# Substitutions in a minibinder against a LytTR-type domain protein

The target is an HTH LytTR-type domain-containing protein from Bacteroidota.

Target sequence: MNTNTSTHSKLYIDRKKVAIDYSDIVYLEGDENYTIIYLSNGKKVLCARTLKDITNHIQSGEFCRIHRSYCINLNHIRNYKRSDQEVEMTNGHRFGVARRKKTLFEKQVSDFWNSEENH

Starting minibinder, 93 residues: MSAADKAFEKFKDYAKSEEEAKLLLSVLEVLQKNADGEETIIPLTEIEINIIIVAKNLGYSKETADKVIENAREMAKDQGRGDGSLVLPLPKQ

Here is the predicted structure of the unmutated complex.
Amino acid sequence: MNTNTSTHSKLYIDRKKVAIDYSDIVYLEGDENYTIIYLSNGKKVLCARTLKDITNHIQSGEFCRIHRSYCINLNHIRNYKRSDQEVEMTNGHRFGVARRKKTLFEKQVSDFWNSEENH
Amino acid sequence: MSAADKAFEKFKDYAKSEEEAKLLLSVLEVLQKNADGEETIIPLTEIEINIIIVAKNLGYSKETADKVIENAREMAKDQGRGDGSLVLPLPKQ
């Protein structure tokens, strides 16, 4: 039995009819009552759940709410420039980290690294 | 000789193994992309986060990454700035 991959590797939406691998998600964008899921293949999935609701459902430290409207996948970070409060994702997208989220973001990156199995 | 190579020559003695030295150089290459002038004042937390990012992306062990983080903290301590930053000779490309 491989318990490490079944519940911690997929986001289920649309009453579990749609499964999205966490590794495919670059970031999530909240739009009032909806969340847009941005995938590494360049496609988007629209979900009729709030960003707060989806992020509370995700039971993984790899997702970090860096802004009221954005939650990013820490596995998709390329570079961090603290003086600009800016993170660059592996697909080239850049995000500003909200001022009040900066310390939490930095701590979560460290905690995620410390808890992840290394290959 | 790149700016990252020149910075590495100034700081290589902090690395206590060849693996640490290789990761340190790779991190300096990434930080060079963030450079803003002849010398770059970089918050220590930015350096540490980028060490984690680079080590993960290139497959270094957590132990090696932690040692390079310790090296960066020692560099900052030795510069005596007191503001949680490190001055690196990484001119803008």

The target site includes a strand from Arg78 to Lys81, the adjoining Arg82, and a helix bearing Glu106, Val109 and Trp113. The binder meets it mainly through helix 3, with further contacts from helices 2 and 4. All structures and binding effects here are computed, so experiments might show something different.

## Trial 1: V30Q+N34H+K56Q+A65W

Binder Val30 grazes target Asn79, while binder Asn34 hydrogen-bonds to it and touches target Lys81. Binder Lys56 and Ala65 lie against target Trp113, with Lys56 also bonding to target Asn75. What happens when all four change?

Prediction: The variant greatly underperforms the starting design in silico, and no reliable bound arrangement emerges. No single substitution can be blamed. The starting design remains the reference, the best design so far.

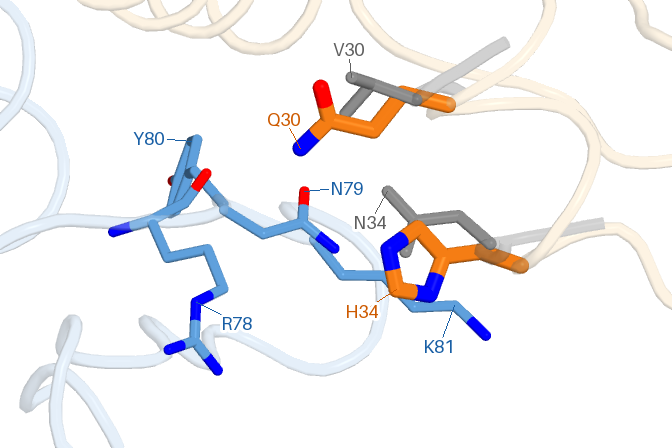
N34H and V30Q are overlaid on the earlier pose near target Asn79 and Lys81, with old side chains gray, new ones orange and target residues blue. Only one of the repeated predictions is pictured each time, with dashes for its possible hydrogen bonds; the text goes by what most predictions agree on, which may be fewer bonds.

## Trial 2: A65M

Binder Ala65, on helix 4, rests its methyl group against target Trp113. How does the longer methionine fare?

Prediction: It is predicted to destabilize the complex severely. The binder has no dependable placement, which suggests little spare room beside the tryptophan ring.

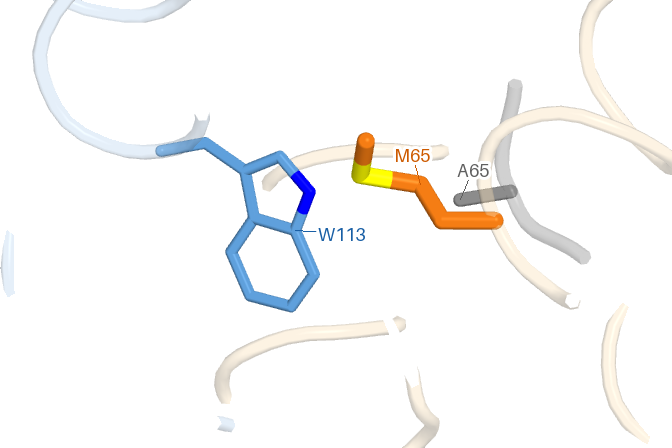
A65M is shown beside target Trp113.

## Trial 3: N34L

Binder Asn34, on helix 2, hydrogen-bonds to target Asn79 and touches Lys81. What does a nonpolar side chain of similar size do?

Prediction: Predicted binding is stronger, and N34L enters the reference. Leu34 lies against both target residues, and its backbone hydrogen-bonds to Lys81. Binder Thr45 and Lys62 also gain contacts with target Arg82 and Asn118, respectively. Nonpolar packing probably outweighs the lost hydrogen bond.

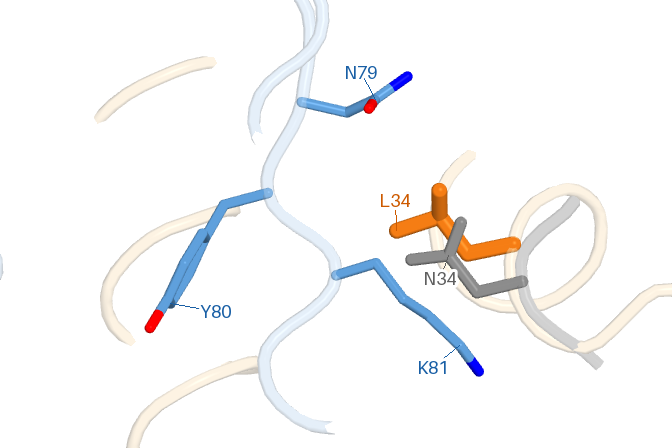
N34L is shown with target Asn79, Tyr80 and Lys81.

## Trial 4: E39K

Binder Glu39 sits in a loop without lasting target contact. Does reversing its charge matter?

Prediction: The substitution is predicted to be harmless but brings no gain, so it is not kept. Lys39 only brushes target Ser83, probably too lightly to matter.

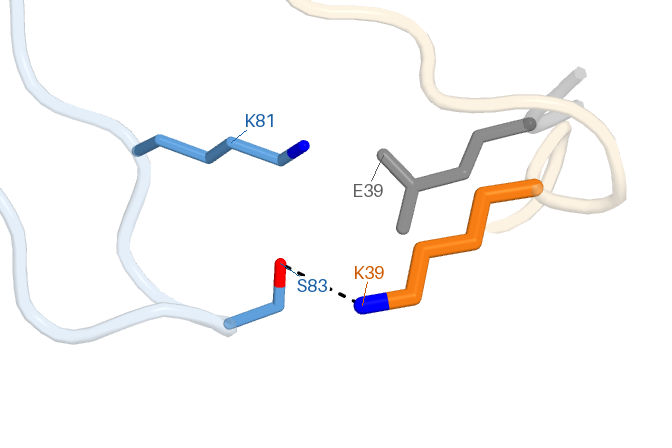
E39K appears near target Lys81 and Ser83.

## Trial 5: A35Y+T45E+N57V+S61K

In the binder, Ala35 has no steady partner, Thr45 touches target Arg82 and Glu106, Asn57 hydrogen-bonds to the target's Ile77 backbone, and Ser61 skims target Trp113 and Asn118. What is the net effect of replacing them?

Prediction: The set underperforms the reference in silico. Tyr35 meets target Lys81 and Glu45 forms a salt bridge with Arg82, but Val57 loses the backbone bond. Hydrogen bonds from binder Lys56 to target Asn75 and binder Asp66 to Trp113 also disappear. These losses may outweigh the gains.

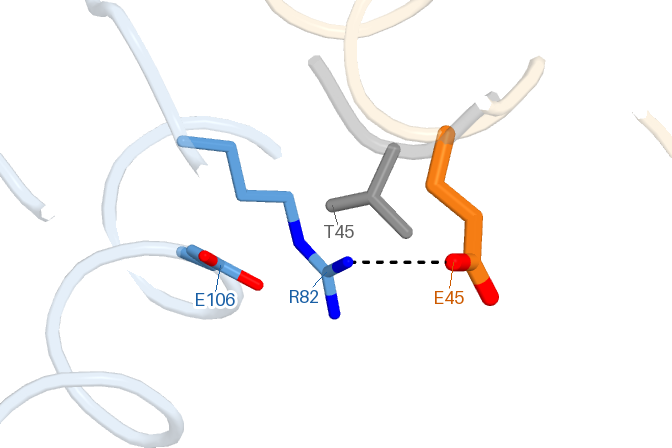
T45E is shown with target Arg82 and Glu106.

## Trial 6: S61L

Binder Ser61, in the loop before helix 4, makes only glancing contact with target Trp113 and Asn118. What does leucine do here?

Prediction: Leucine is predicted to be very harmful, leaving the binding mode uncertain. Such faint contacts do not explain this, though serine may help shape the loop.

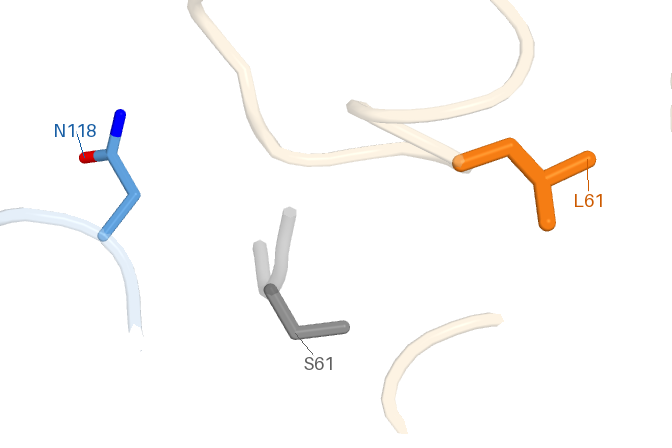
S61L is overlaid on the earlier pose near target Asn118.

## Trial 7: T45V

Binder Thr45, on helix 3, lies against target Arg82 and Glu106. What follows from exchanging its hydroxyl for a methyl group?

Prediction: T45V is predicted to stabilize the complex and joins N34L in the reference. Val45 keeps both neighbors, while binder Lys62 loses contact with target Asn118. With no new partner to explain the gain, valine may simply suit the hydrocarbon stems of these charged side chains.

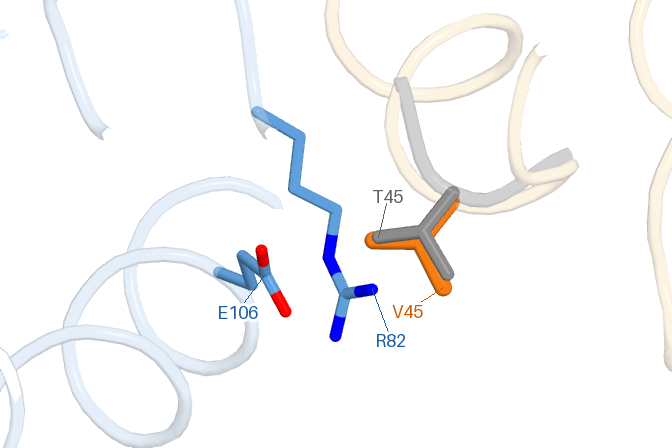
T45V appears beside target Arg82 and Glu106.

## Trial 8: L34A

Binder Leu34 covers target Asn79 and Lys81 and bonds to the latter through its backbone. How does a shorter side chain compare?

Prediction: Predicted binding is much weaker. Ala34 holds no lasting contact, and the salt bridge from binder Asp36 to Lys81 is lost too. Alanine appears too short to anchor this region.

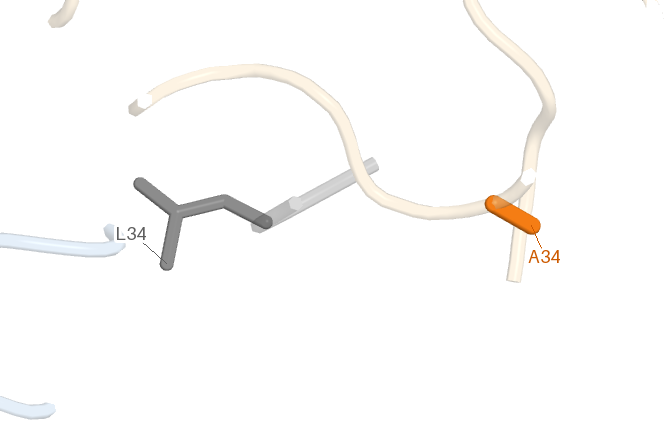
L34A is shown with the old binder overlaid on the new pose and no target residue near enough to draw.

## Trial 9: K56D

Binder Lys56, on helix 3, hydrogen-bonds to target Asn75 and runs alongside Phe112 and Trp113. What happens with a short, acidic residue?

Prediction: Aspartate is predicted to destabilize the complex greatly. It still touches Trp113 and gains a hydrogen bond to target His119, but loses Asn75 and Phe112. Lysine's reach probably matters, and its charge may also suit nearby target Glu116.

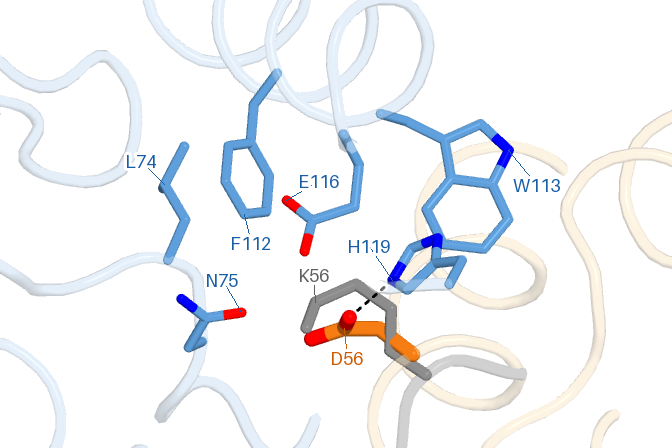
K56D is shown among target Asn75, Phe112, Trp113, Glu116 and His119.

## Trial 10: V45T+I49A+K62E+S85K

Binder Val45 touches target Arg82 and Glu106, binder Ile49 meets target Tyr80, Glu106 and Val109, and binder Lys62 meets target Trp113 and Asn114. Binder Ser85 has no steady partner. How does this combination fare?

Prediction: It underperforms badly in silico, with no trustworthy bound structure. Undoing T45V and trimming Ile49 plausibly cost nonpolar contact, but the effects cannot be separated.

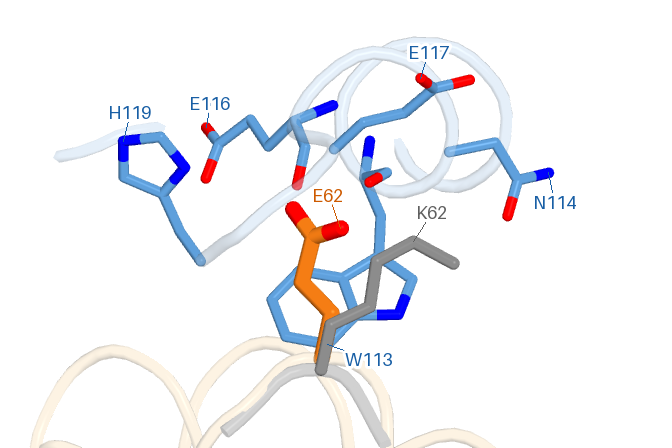
K62E is overlaid on the earlier pose near target Trp113, Asn114, Glu116 and Glu117.

## Trial 11: E46K

Binder Glu46, on helix 3, touches target Lys81 and Arg82 and hydrogen-bonds to the Arg82 backbone. What does a charge reversal do here?

Prediction: Predicted binding is far weaker, and the binder cannot be placed reliably. Lysine's side chain cannot accept a hydrogen bond, and its two positive neighbors probably repel it.

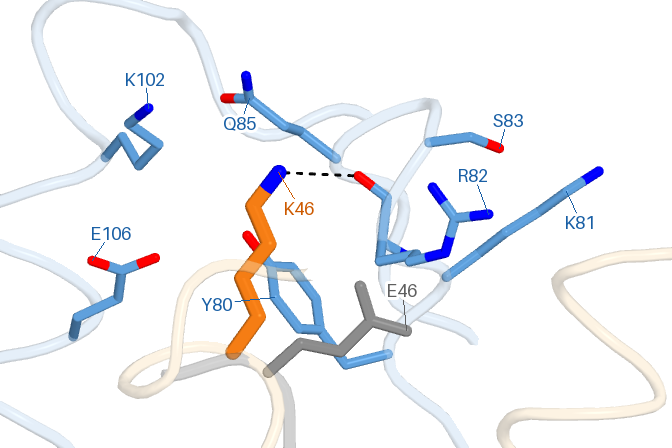
E46K appears with target residues including Tyr80, Lys81 and Arg82.

## Trial 12: I49N

Binder Ile49, on helix 3, sits between target Tyr80 on the strand and Glu106 and Val109 on the helix. How does a polar amide compare?

Prediction: Asparagine is predicted to be highly harmful, yielding no convincing complex. The tyrosine ring and valine probably need a hydrophobic partner, and burying an amide without hydrogen bonds is costly.

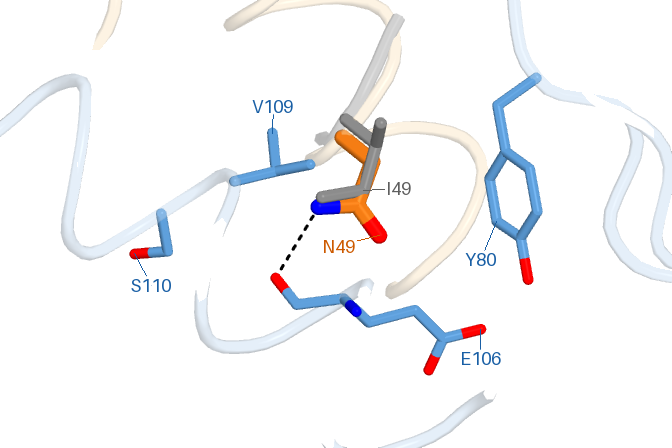
I49N is shown with target Tyr80, Glu106, Val109 and Ser110.

## Trial 13: E46Y

Binder Glu46 bonds to the backbone of target Arg82, beside Lys81. What does an uncharged aromatic residue do in its place?

Prediction: The variant underperforms in silico by a wide margin. Tyr46 touches target Tyr80, Lys81 and Arg82 and bonds to the Tyr80 backbone instead. Meanwhile, binder Leu34 loses Lys81 and binder Val45 loses Arg82. The ring may displace these neighbors, and, like lysine, it lacks glutamate's complementary charge.

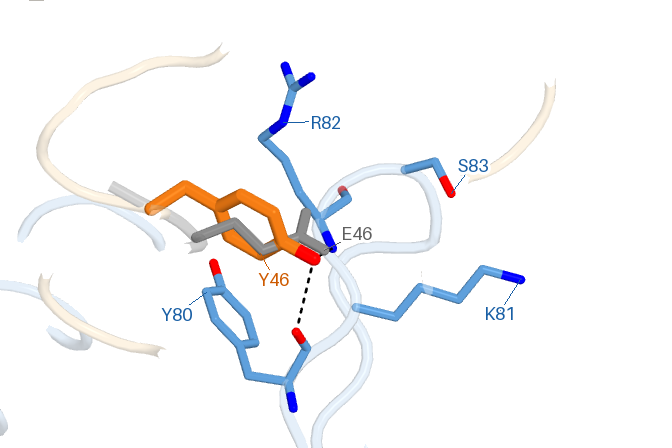
E46Y appears alongside target Tyr80 through Ser83.

## Trial 14: I49Q+N50L+I53F+N57L

On binder helix 3, Ile49 touches target Tyr80, Glu106 and Val109, and Ile53 lies along target Ile77 to Asn79. Binder Asn50 and Asn57 hydrogen-bond to the backbones of Tyr80 and Ile77, respectively. What happens when this face is rewritten?

Prediction: The set is predicted to destabilize the complex severely, leaving its geometry unresolved. Leucine side chains cannot make those hydrogen bonds, and the other substitutions may disturb packing, though none is tested alone.

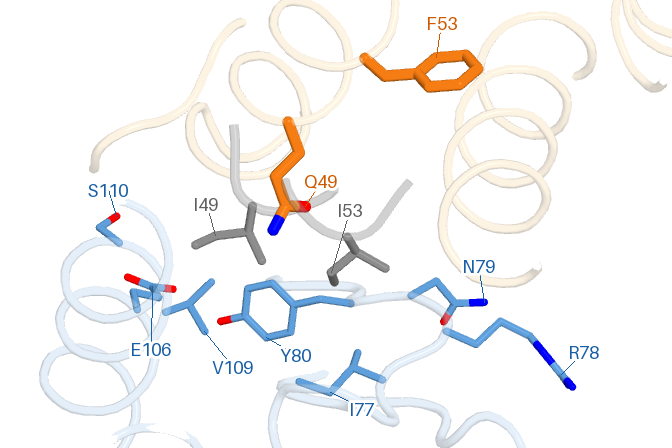
I53F and I49Q are overlaid on the earlier pose near target Ile77 through Tyr80, Glu106 and Val109.

## Trial 15: K10E+L25R+G37K+E38D

Binder Lys10 on helix 1, Leu25 on helix 2, and loop residues Gly37 and Glu38 all lack steady target contacts. What does changing them do?

Prediction: The variant outperforms the reference in silico, and all four substitutions are carried forward. None makes a lasting target contact. Binder Glu39 replaces Asp36 as the salt-bridge partner of target Lys81, and binder Leu34 loses its backbone bond to that lysine. The loop may have shifted, but the contacts do not clearly explain the gain.

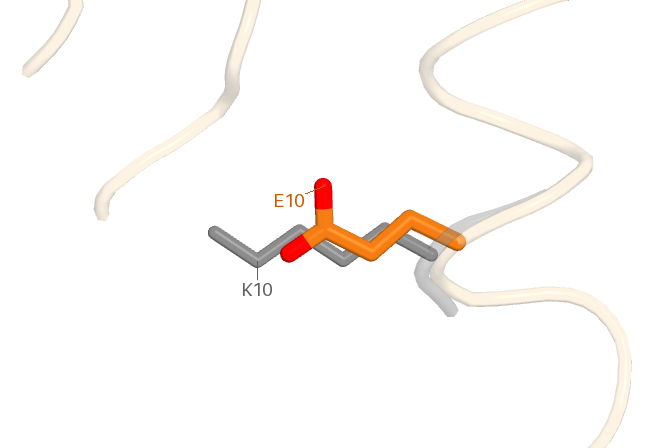
K10E is shown with no target residue near enough to draw.

## Trial 16: A35Q+E46V+I53V+K62M

In the binder, Ala35 grazes target Lys81, Glu46 bonds to the target's Arg82 backbone, Ile53 covers target Ile77 to Asn79, and Lys62 touches target Trp113 and bonds to Asn114. How does the complex respond?

Prediction: Predicted binding is much weaker, and the binder docks differently. Val46 now meets Trp113, Val53 meets target Glu106 and Ser110, and Met62 meets Arg82. Losing Glu46 may contribute, given its other variants.

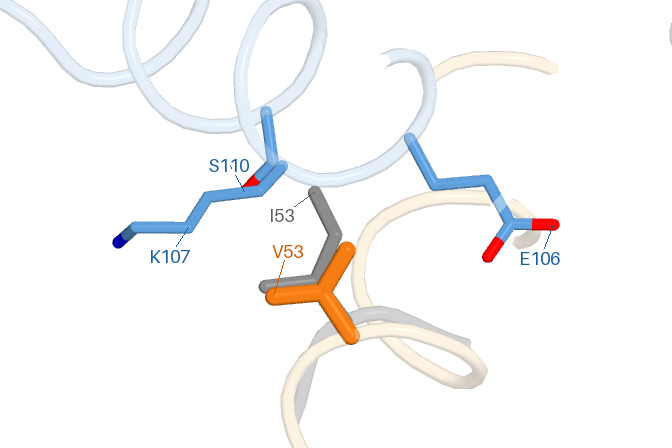
I53V is shown near target Glu106, Lys107 and Ser110, with the old binder overlaid on the new pose.

## Trial 17: D36P+E39K+I49W+K62E

Binder Asp36 lies near the like-charged target Asp84, and binder Glu39 pairs with target Lys81. Binder Ile49 meets target Tyr80, Glu106 and Val109, while binder Lys62 meets target Trp113 and Asn114. What do these substitutions do together?

Prediction: They are predicted to be very harmful, and no clear docking emerges. Tryptophan may crowd the site, and Lys39 cannot keep the salt bridge, but neither cause is isolated.

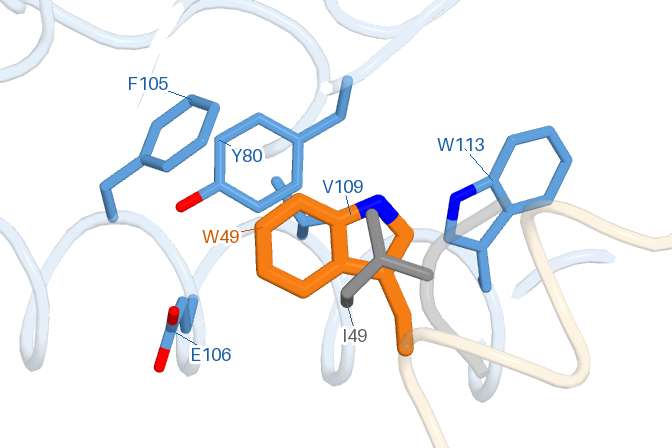
I49W appears among target Tyr80, Phe105, Glu106, Val109 and Trp113.

## Trial 18: A65I

Binder Ala65 rests against target Trp113. How does a branched hydrophobic residue fare?

Prediction: Isoleucine greatly underperforms alanine in silico. It still touches Trp113, and binder Leu34 regains its backbone bond to target Lys81, but binder Lys56 loses its packing against target Asn75. As with methionine, the extra bulk probably prevents a close fit.

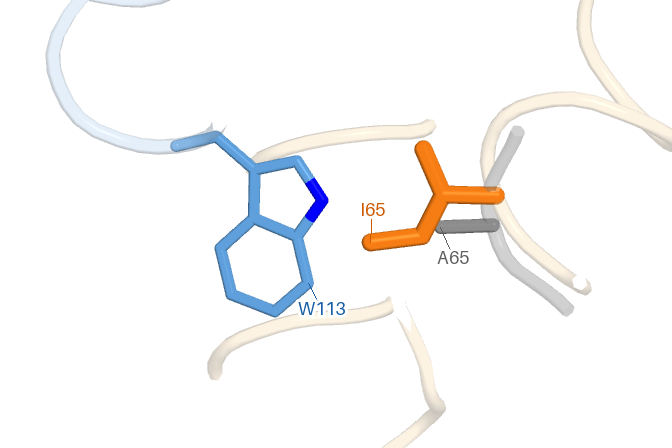
A65I is shown beside target Trp113.

## What the target wants from a binder

The best design carries K10E+L25R+N34L+G37K+E38D+T45V. It far outperforms the starting design in silico, and its interface is modelled with confidence.

Final sequence: MSAADKAFEEFKDYAKSEEEAKLLRSVLEVLQKLADKDETIIPLVEIEINIIIVAKNLGYSKETADKVIENAREMAKDQGRGDGSLVLPLPKQ

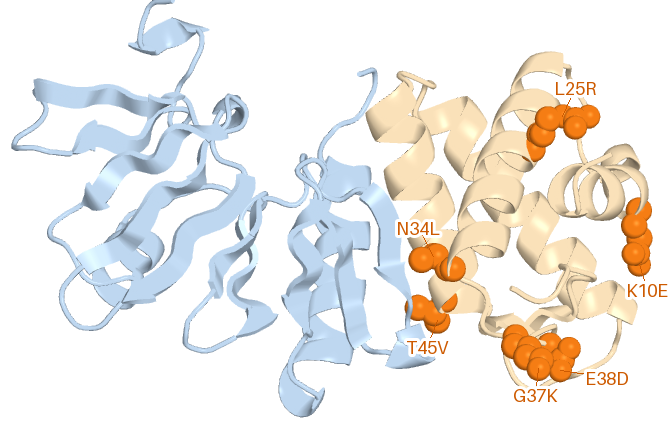
The final complex is shown with the target pale blue, the binder pale orange, and side chains that differ from the start as orange spheres.

Along the target strand and Arg82, the predictions favor a binder with leucine at 34, valine at 45 and glutamate at 46, combining nonpolar packing with an acidic hydrogen-bond acceptor. Hydrophobic Ile49 spans target Tyr80 and Val109. Binder Asn50 and Asn57 bond to the target backbone with Ile53 packed between them, although these were changed only in groups.

Around target Trp113, the predictions favor a long lysine at binder position 56, a small alanine at 65 and serine at loop position 61. Binder Ile52, Ala55 and Lys62 complete the surface around the ring.

The predictions argue against added bulk at binder positions 61 and 65, alanine at 34, aspartate at 56, a polar amide at 49, and a positive or aromatic residue at 46.